The target was a winged helix-turn-helix domain-containing protein from the archaeon Haloarchaeobius. Its binding site was a largely helical surface, rich in aliphatic side chains and bordered by charged ones.

Target sequence: MSAHQSFDPPLTQALAYPARVAILGILVERHDERLGASEVATEADLSPSTFHDHRDALIGLGLMEKHDGEGYPSYSLADTEQTAILRELNTVLSRLYAEQEDFSASVEEFVE

The starting binder was a helical miniprotein of 94 residues that met this surface with its first two helices.

Starting sequence: SAAELLALLAIMMDIAVQAAANFIKKNEEDPDSEEDIERLLRIVERLEELIEKYAEDESDPEVKKAFKKELKRQKKKLKKLLEEYEEKKKKKKS

A model of the two together, with the target as the first chain:
Amino acid sequence: MSAHQSFDPPLTQALAYPARVAILGILVERHDERLGASEVATEADLSPSTFHDHRDALIGLGLMEKHDGEGYPSYSLADTEQTAILRELNTVLSRLYAEQEDFSASVEEFVE
Amino acid sequence: SAAELLALLAIMMDIAVQAAANFIKKNEEDPDSEEDIERLLRIVERLEELIEKYAEDESDPEVKKAFKKELKRQKKKLKKLLEEYEEKKKKKKS
């Protein structure tokens, strides 16, 4: 079906934003850290204004948590069931693709 | 919103199902790959449960219908994939 499944508009909003993917990548990689807004933005190669544009959406989705306690706000990967699954999926895929890469490197060595 | 979360969960499920299919097709003899394939299948199960939970709570009937249709599609793909996986395991034991 060329119109896609009825998920397309929400899917487009969730994943049409490379900035959200970049932010989530940083938060997943550093999942037990609390990071300042400028630190996340810089590491994700985003402007501070771009980070702020997506902040509330990521929090509302239960993907990012804001910590307000002691000066400037900091942010971390939220502690939700969807982020636990996201972390596990990232771990398994990284492991599987690392095994695939080892095979490719072995093939290249053999051909030489 | 609830619809955005459901879309994210559906994408994660599609990624996990596709990854499992790819690595089952490779038919690797590596025990680590088999363990990771089974972890992917468990992730799919958890995602099915979450999607069902949030779709049931969804008040917009068109959104609810759309996610139930997508879940049905993914379950059909998963059932076929599990049948292929179990057949390959039986052949390897034989």

Every complex described here was modelled, so structures and outcomes alike were predictions rather than measurements. A script chose the swaps, and each mutant was built on and compared with the best design so far, called the reference.

## Mutant 1

A3L/N27P/S33T gave a predicted gain and became the reference. On binder helix 2, S33 had hydrogen-bonded to target E99, whereas threonine only grazed target L96. Binder positions 3 and 27 made no lasting contact before or after. Elsewhere, binder R46 added a salt bridge to target E81, which may have helped, but no single swap could be credited.

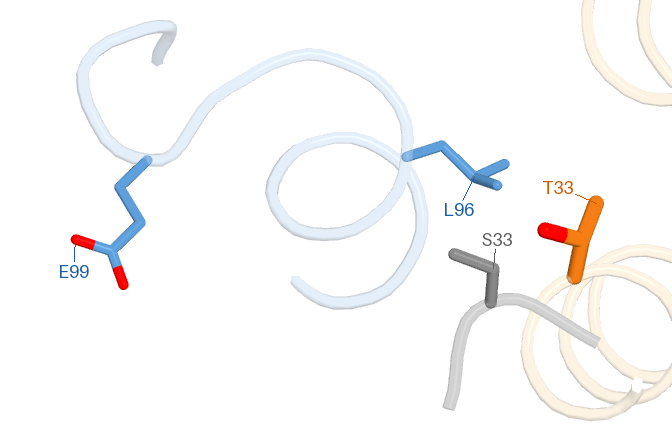
S33T near target L96 and E99, with the old side chain gray, the new one orange and target residues blue. The close-ups each come from a single predicted structure, whose polar contacts are dashed; some don't hold up in repeat predictions, and the text doesn't count them.

## Mutant 2

S1L/L5Y/F23L brought a predicted loss. On helix 1, F23 had rested against target L96 and Y97, and the smaller leucine reached only L96. The binder shifted, and its D36 also lost its packing with L96. New contacts, from binder L1 to target G60 and L61 and from binder Y5 to target Q82, apparently did not compensate.

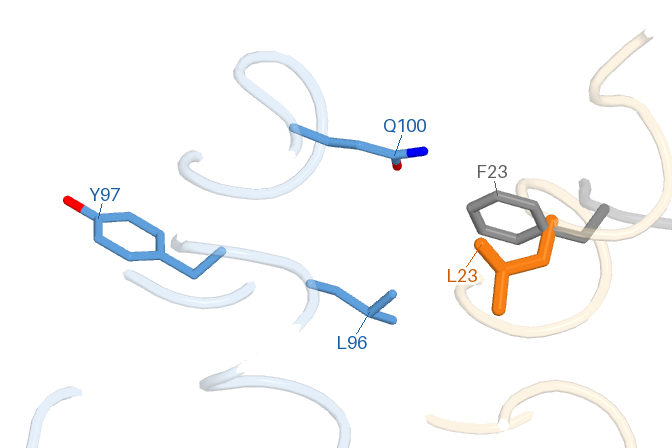
F23L beside target L96, Y97 and Q100.

## Mutant 3

A predicted loss followed S1G/R39A/R46Y. On helix 2, R46 had paired with target E81 and E88 while lying across I85. Tyrosine preserved the packing but offered no charge to the acids, a plausible cost, and the binder moved. Its A39 still met target V92, while G1 gave up a marginal contact with target L61.

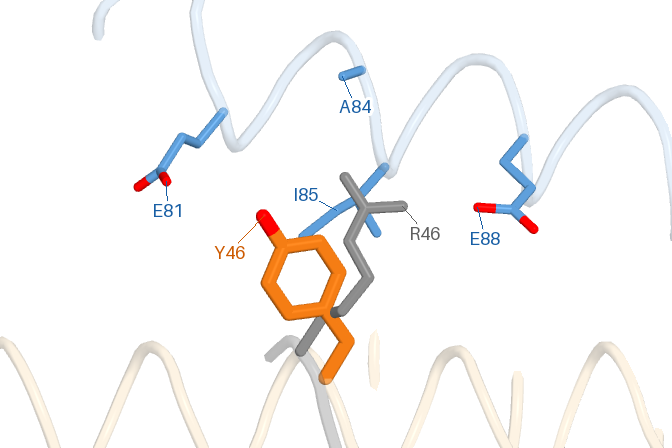
R46Y with target E81, A84, I85 and E88.

## Mutant 4

V44A/R46K/R73K produced a large predicted loss. Binder K46 held the salt bridge to target E88 but not to E81, and the binder resettled with its M12 off target I85. Binder positions 44 and 73 had no stable target contact, although the smaller side chain at 44 might have disturbed the binder's own packing.

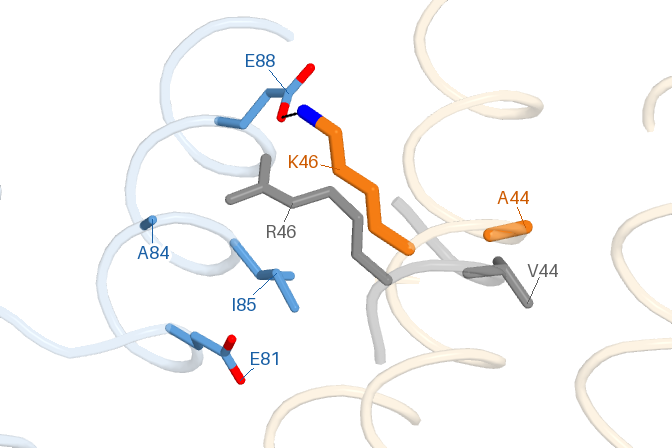
R46K and V44A, shown with target E81, A84, I85 and E88.

## Mutant 5

I11G/Q18N/R73K left the prediction essentially unchanged and was not kept. Glycine removed the contact between binder I11, on helix 1, and target A14, while the other swaps involved no lasting contacts. The isoleucine therefore seemed dispensable.

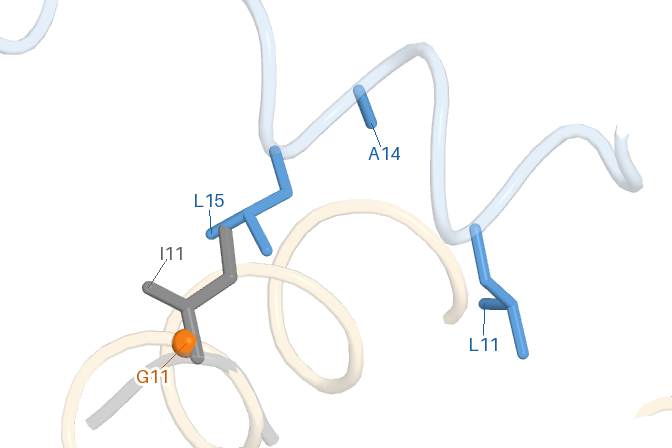
I11G opposite target L11, A14 and L15.

## Mutant 6

For L5K/A16L/E70R, the result was a large predicted loss. Binder K5 still lay against target L61, L16 pressed on target L89, which alanine had only brushed, and R70 stayed clear. The binder shifted, however, parting its M12 from target I85 and its D36 and L40 from target V92. Added bulk at position 16 may have altered how the helices sat.

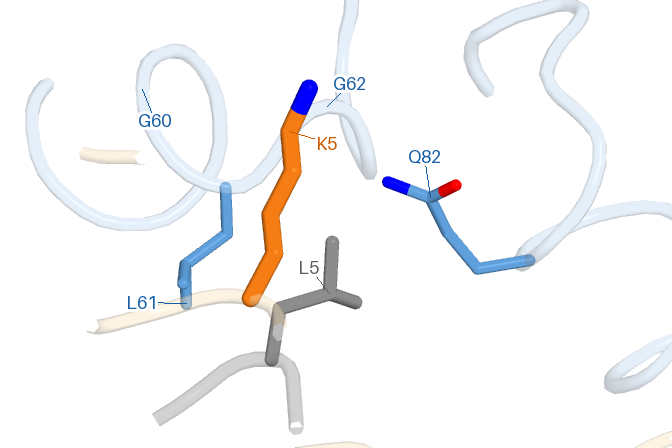
L5K near target G60, L61, G62 and Q82.

## Mutant 7

I11L/R46K/L47Y led to a predicted loss. The binder's new leucine missed target A14, and its K46 again bridged only to target E88. Binder Y47 kept contact with target I85, but M12 lost it as the binder moved. A new salt bridge from binder K53 to target E81 did not rescue the combination.

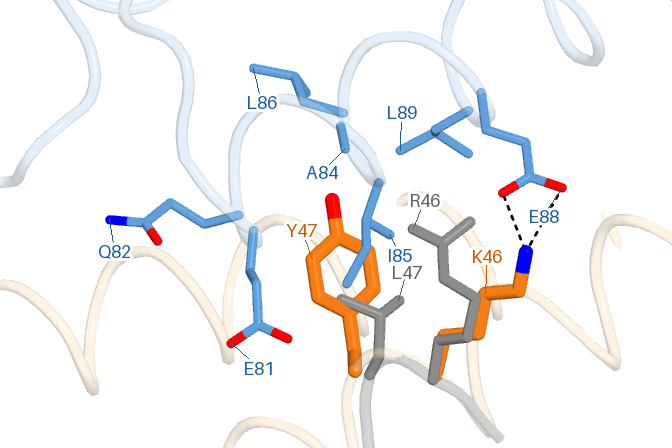
R46K and L47Y facing the target helix that bears E81, I85, E88 and L89.

## Mutant 8

With L9M/I11F/D36L the prediction stayed about level, and the reference stood. Binder F11 reached target L11 and L15, while M9 made no stable contact. On helix 2, L36 retained the packing against target V92, R95 and L96 but forfeited the salt bridge to R95; binder R46 also lost its bridge to target E88. New nonpolar contact may have balanced the lost ion pairs.

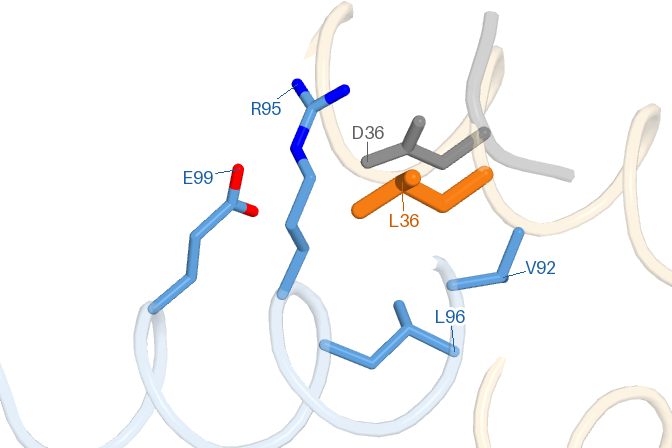
D36L among target V92, R95, L96 and E99.

## Mutant 9

L8R/L47I/L50A incurred a large predicted loss. The original leucines had covered target L63, I85 and the E81–Q82 stretch, respectively. The mutant could not be placed reliably on the target, so its contacts were unknown. Burying a charge at position 8 was a likely penalty, though it could not be separated from the changes on helix 2.

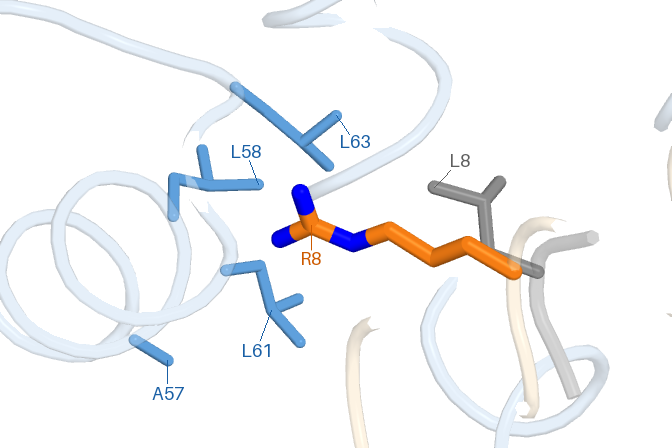
L8R overlaid on the reference's pose, near target A57, L58, L61 and L63.

## Mutant 10

A7N/I15A/L40M registered a predicted loss. Binder M40 kept target V92 and extended to L89. On helix 1, however, N7 barely reached target A14, where alanine had packed, and A15 lost the isoleucine's light contact with target L89 and L93. A less hydrophobic helix 1 may have outweighed the methionine's longer reach.

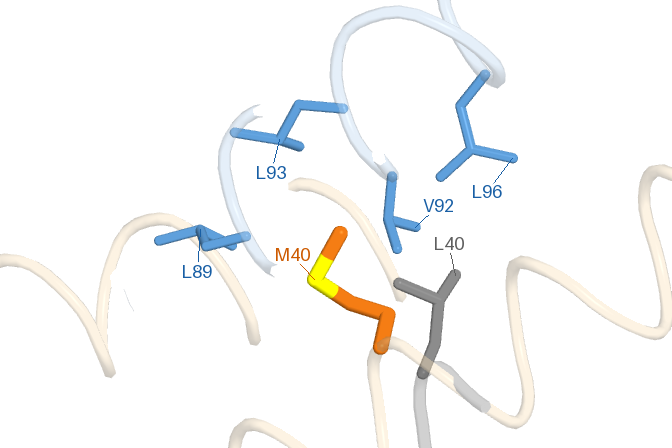
L40M against target L89, V92, L93 and L96.

## Mutant 11

A large predicted loss accompanied N22G/L40G/R46E. Binder E46 placed a negative charge beside target E88, replacing the arginine's salt bridges with probable repulsion. Binder G40 nearly lost target V92, position 22 remained peripheral, and D36 slipped off target V92 and L96. The glycines may also have destabilized their helices.

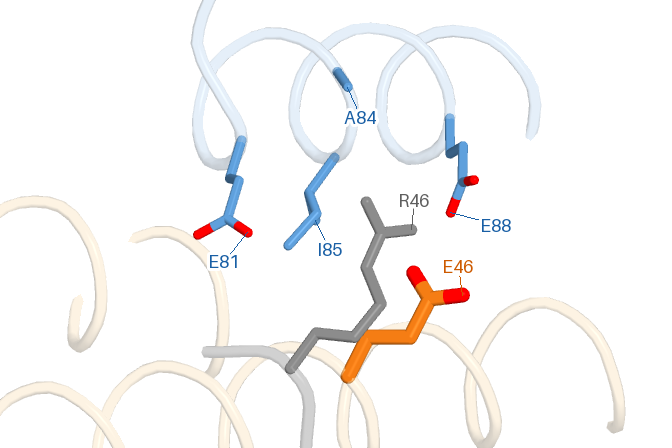
R46E beside target E81, A84, I85 and E88.

## Mutant 12

A7V/L8F/R46N was predicted to be roughly neutral and was not carried forward. On helix 1, L8 had met only target L63, whereas phenylalanine also reached L24 and L86. Binder V7 lost target A14, and N46 surrendered the arginine's salt bridges, although binder K53 picked up target E81. Fuller packing at position 8 may have offset these costs.

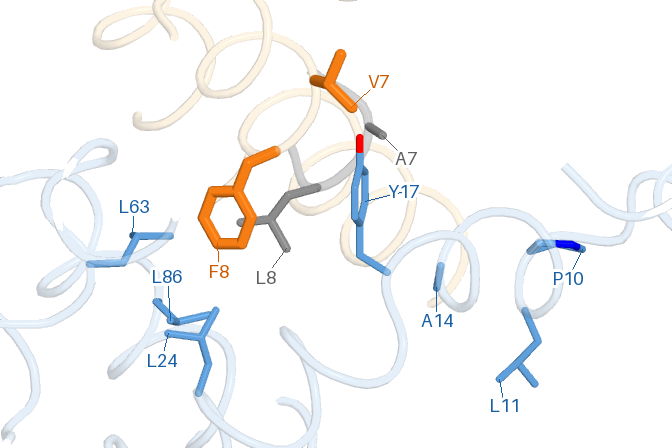
L8F and A7V with target residues including A14, L24, L63 and L86.

## Mutant 13

L5D/A7F/L50Y returned a predicted loss. Binder D5 abandoned target L61, a poor partner for a short, charged side chain. Binder F7 met target P10 instead of A14, and Y50 lay on target E81 and I85, both of which binder R46 lost. The tyrosine may have competed with the arginine for that surface.

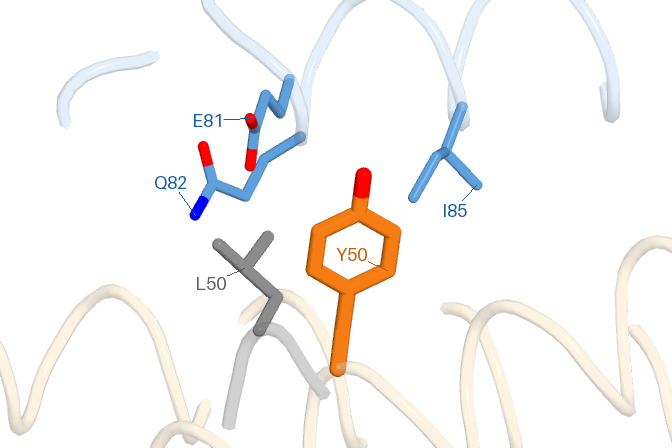
L50Y next to target E81, Q82 and I85.

## Mutant 14

The outcome of E4N/L5E/Q18Y was a predicted loss. Binder E4 had formed a salt bridge with target R20; neutral asparagine settled against target L61 instead. Binder E5 left L61 and only skimmed target Q82, while Y18 found no steady partner. Moving the acid along helix 1 thus seemed to sacrifice both an ion pair and leucine packing.

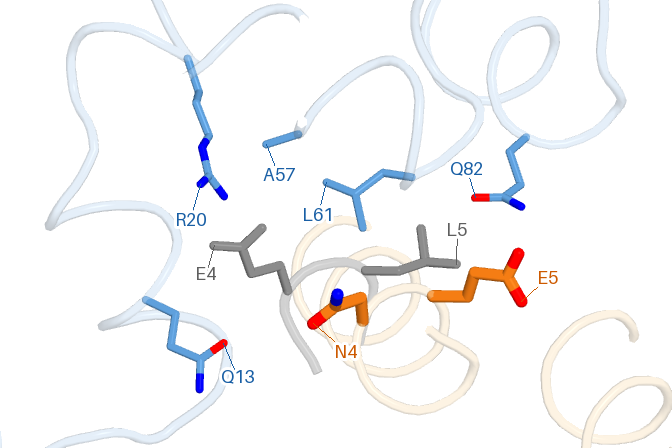
E4N and L5E near target R20, L61 and Q82.

## Mutant 15

E4M/A10L/I43E yielded a predicted loss. On helix 2, E43 still lay against target E88 and L89, but probably repelled E88 as isoleucine had not. Binder M4 exchanged its salt bridge for packing with target Y17, R20 and L61, and binder L10 met target P10. In the shifted complex, binder L8 and M12 left target L63 and I85.

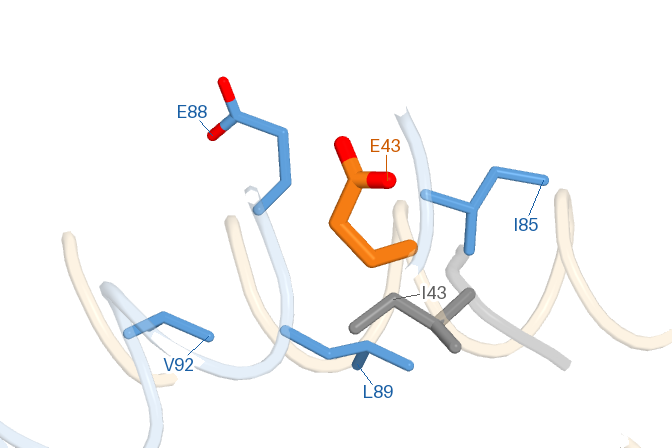
I43E amid target I85, E88, L89 and V92.

## Mutant 16

D14T/R46K/R73K came out as a predicted loss. Of the swapped positions, only 46 engaged the target, and lysine once more kept target I85 and E88 without E81. Since R73K had appeared in a neutral mutant, lysine at 46 was a plausible cause, perhaps for lack of arginine's broad guanidinium group. An indirect effect of D14T remained possible.

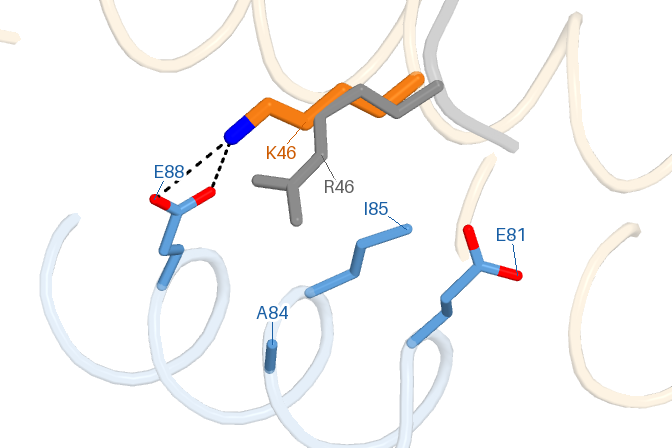
R46K alongside target E81, A84, I85 and E88.

## Mutant 17

D14T/Q18N/R39A showed a predicted loss. Binder A39 kept target V92 and removed a positive charge near target R95, which might have been expected to help. Binder T14 made no lasting contact, and N18 merely grazed target F110. These local contacts did not explain the result, although binder R46 did lose its bridge to target E81.

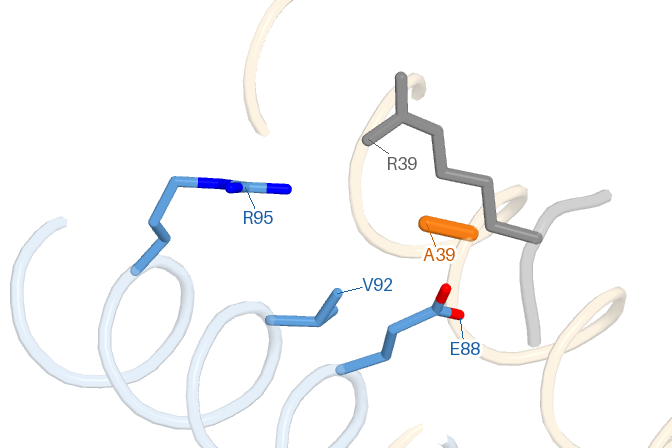
R39A near target E88, V92 and R95.

## Mutant 18

L8F/I11G/D32Q delivered a predicted gain and became the reference. Binder F8 again spanned target L24, L63 and L86, this time with R46 retained. Binder Q32 lay against target R95, where aspartate had made no stable contact, G11 only brushed target L11, and M12 gained target L89. The ring's fit among the leucines was a likely contributor, though no mutant isolated it.

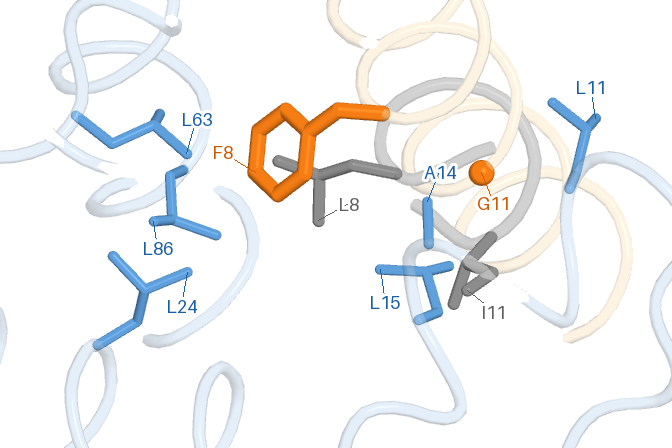
L8F and I11G with target L11, A14, L15, L24, L63 and L86.

## The resulting interface

Mutant 18 was the best design overall, a large predicted gain over the start, and carried A3L/L8F/I11G/N27P/D32Q/S33T.

Final sequence: SALELLAFLAGMMDIAVQAAANFIKKPEEDPQTEEDIERLLRIVERLEELIEKYAEDESDPEVKKAFKKELKRQKKKLKKLLEEYEEKKKKKKS

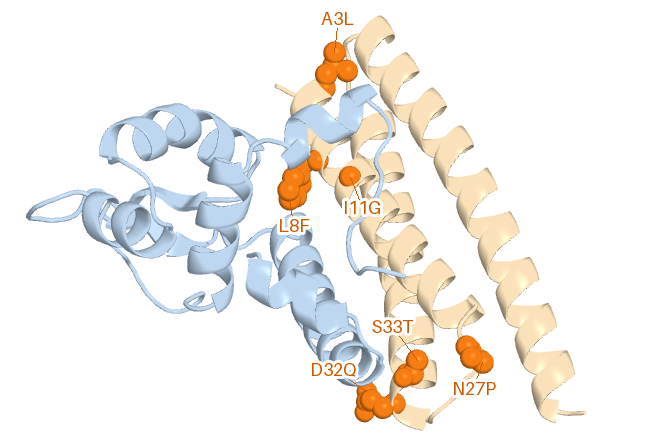
The final complex, with the target pale blue, the binder pale orange and side chains that differ from the start as orange spheres.

The predictions favored a hydrophobic binder face edged with complementary charges. On helix 1, this meant an aromatic ring at position 8 among target L24, L63 and L86, methionine at 12 against target L86 and L89, and phenylalanine at 23 over target L96 and Y97. On helix 2, the aliphatic L40, I43, L47 and L50 followed the target helix from L96 back to E81.

Around that core, the favored design paired acids at binder positions 4 and 36 with target R20 and R95, and arginine at 46 with target E88. Binder T33 and Y54 hydrogen-bonded to target E99 and Q82. Binder position 11 needed no side chain, and the charges at 36 and 46 were given up without a predicted loss only alongside new aromatic packing.

The predictions disfavored combinations that put charge at binder positions 5, 8 or 43, placed lysine, tyrosine or glutamate at 46, enlarged A16, or trimmed F23, R39 or L40. Because the swaps always came in groups, each of these preferences remained an inference.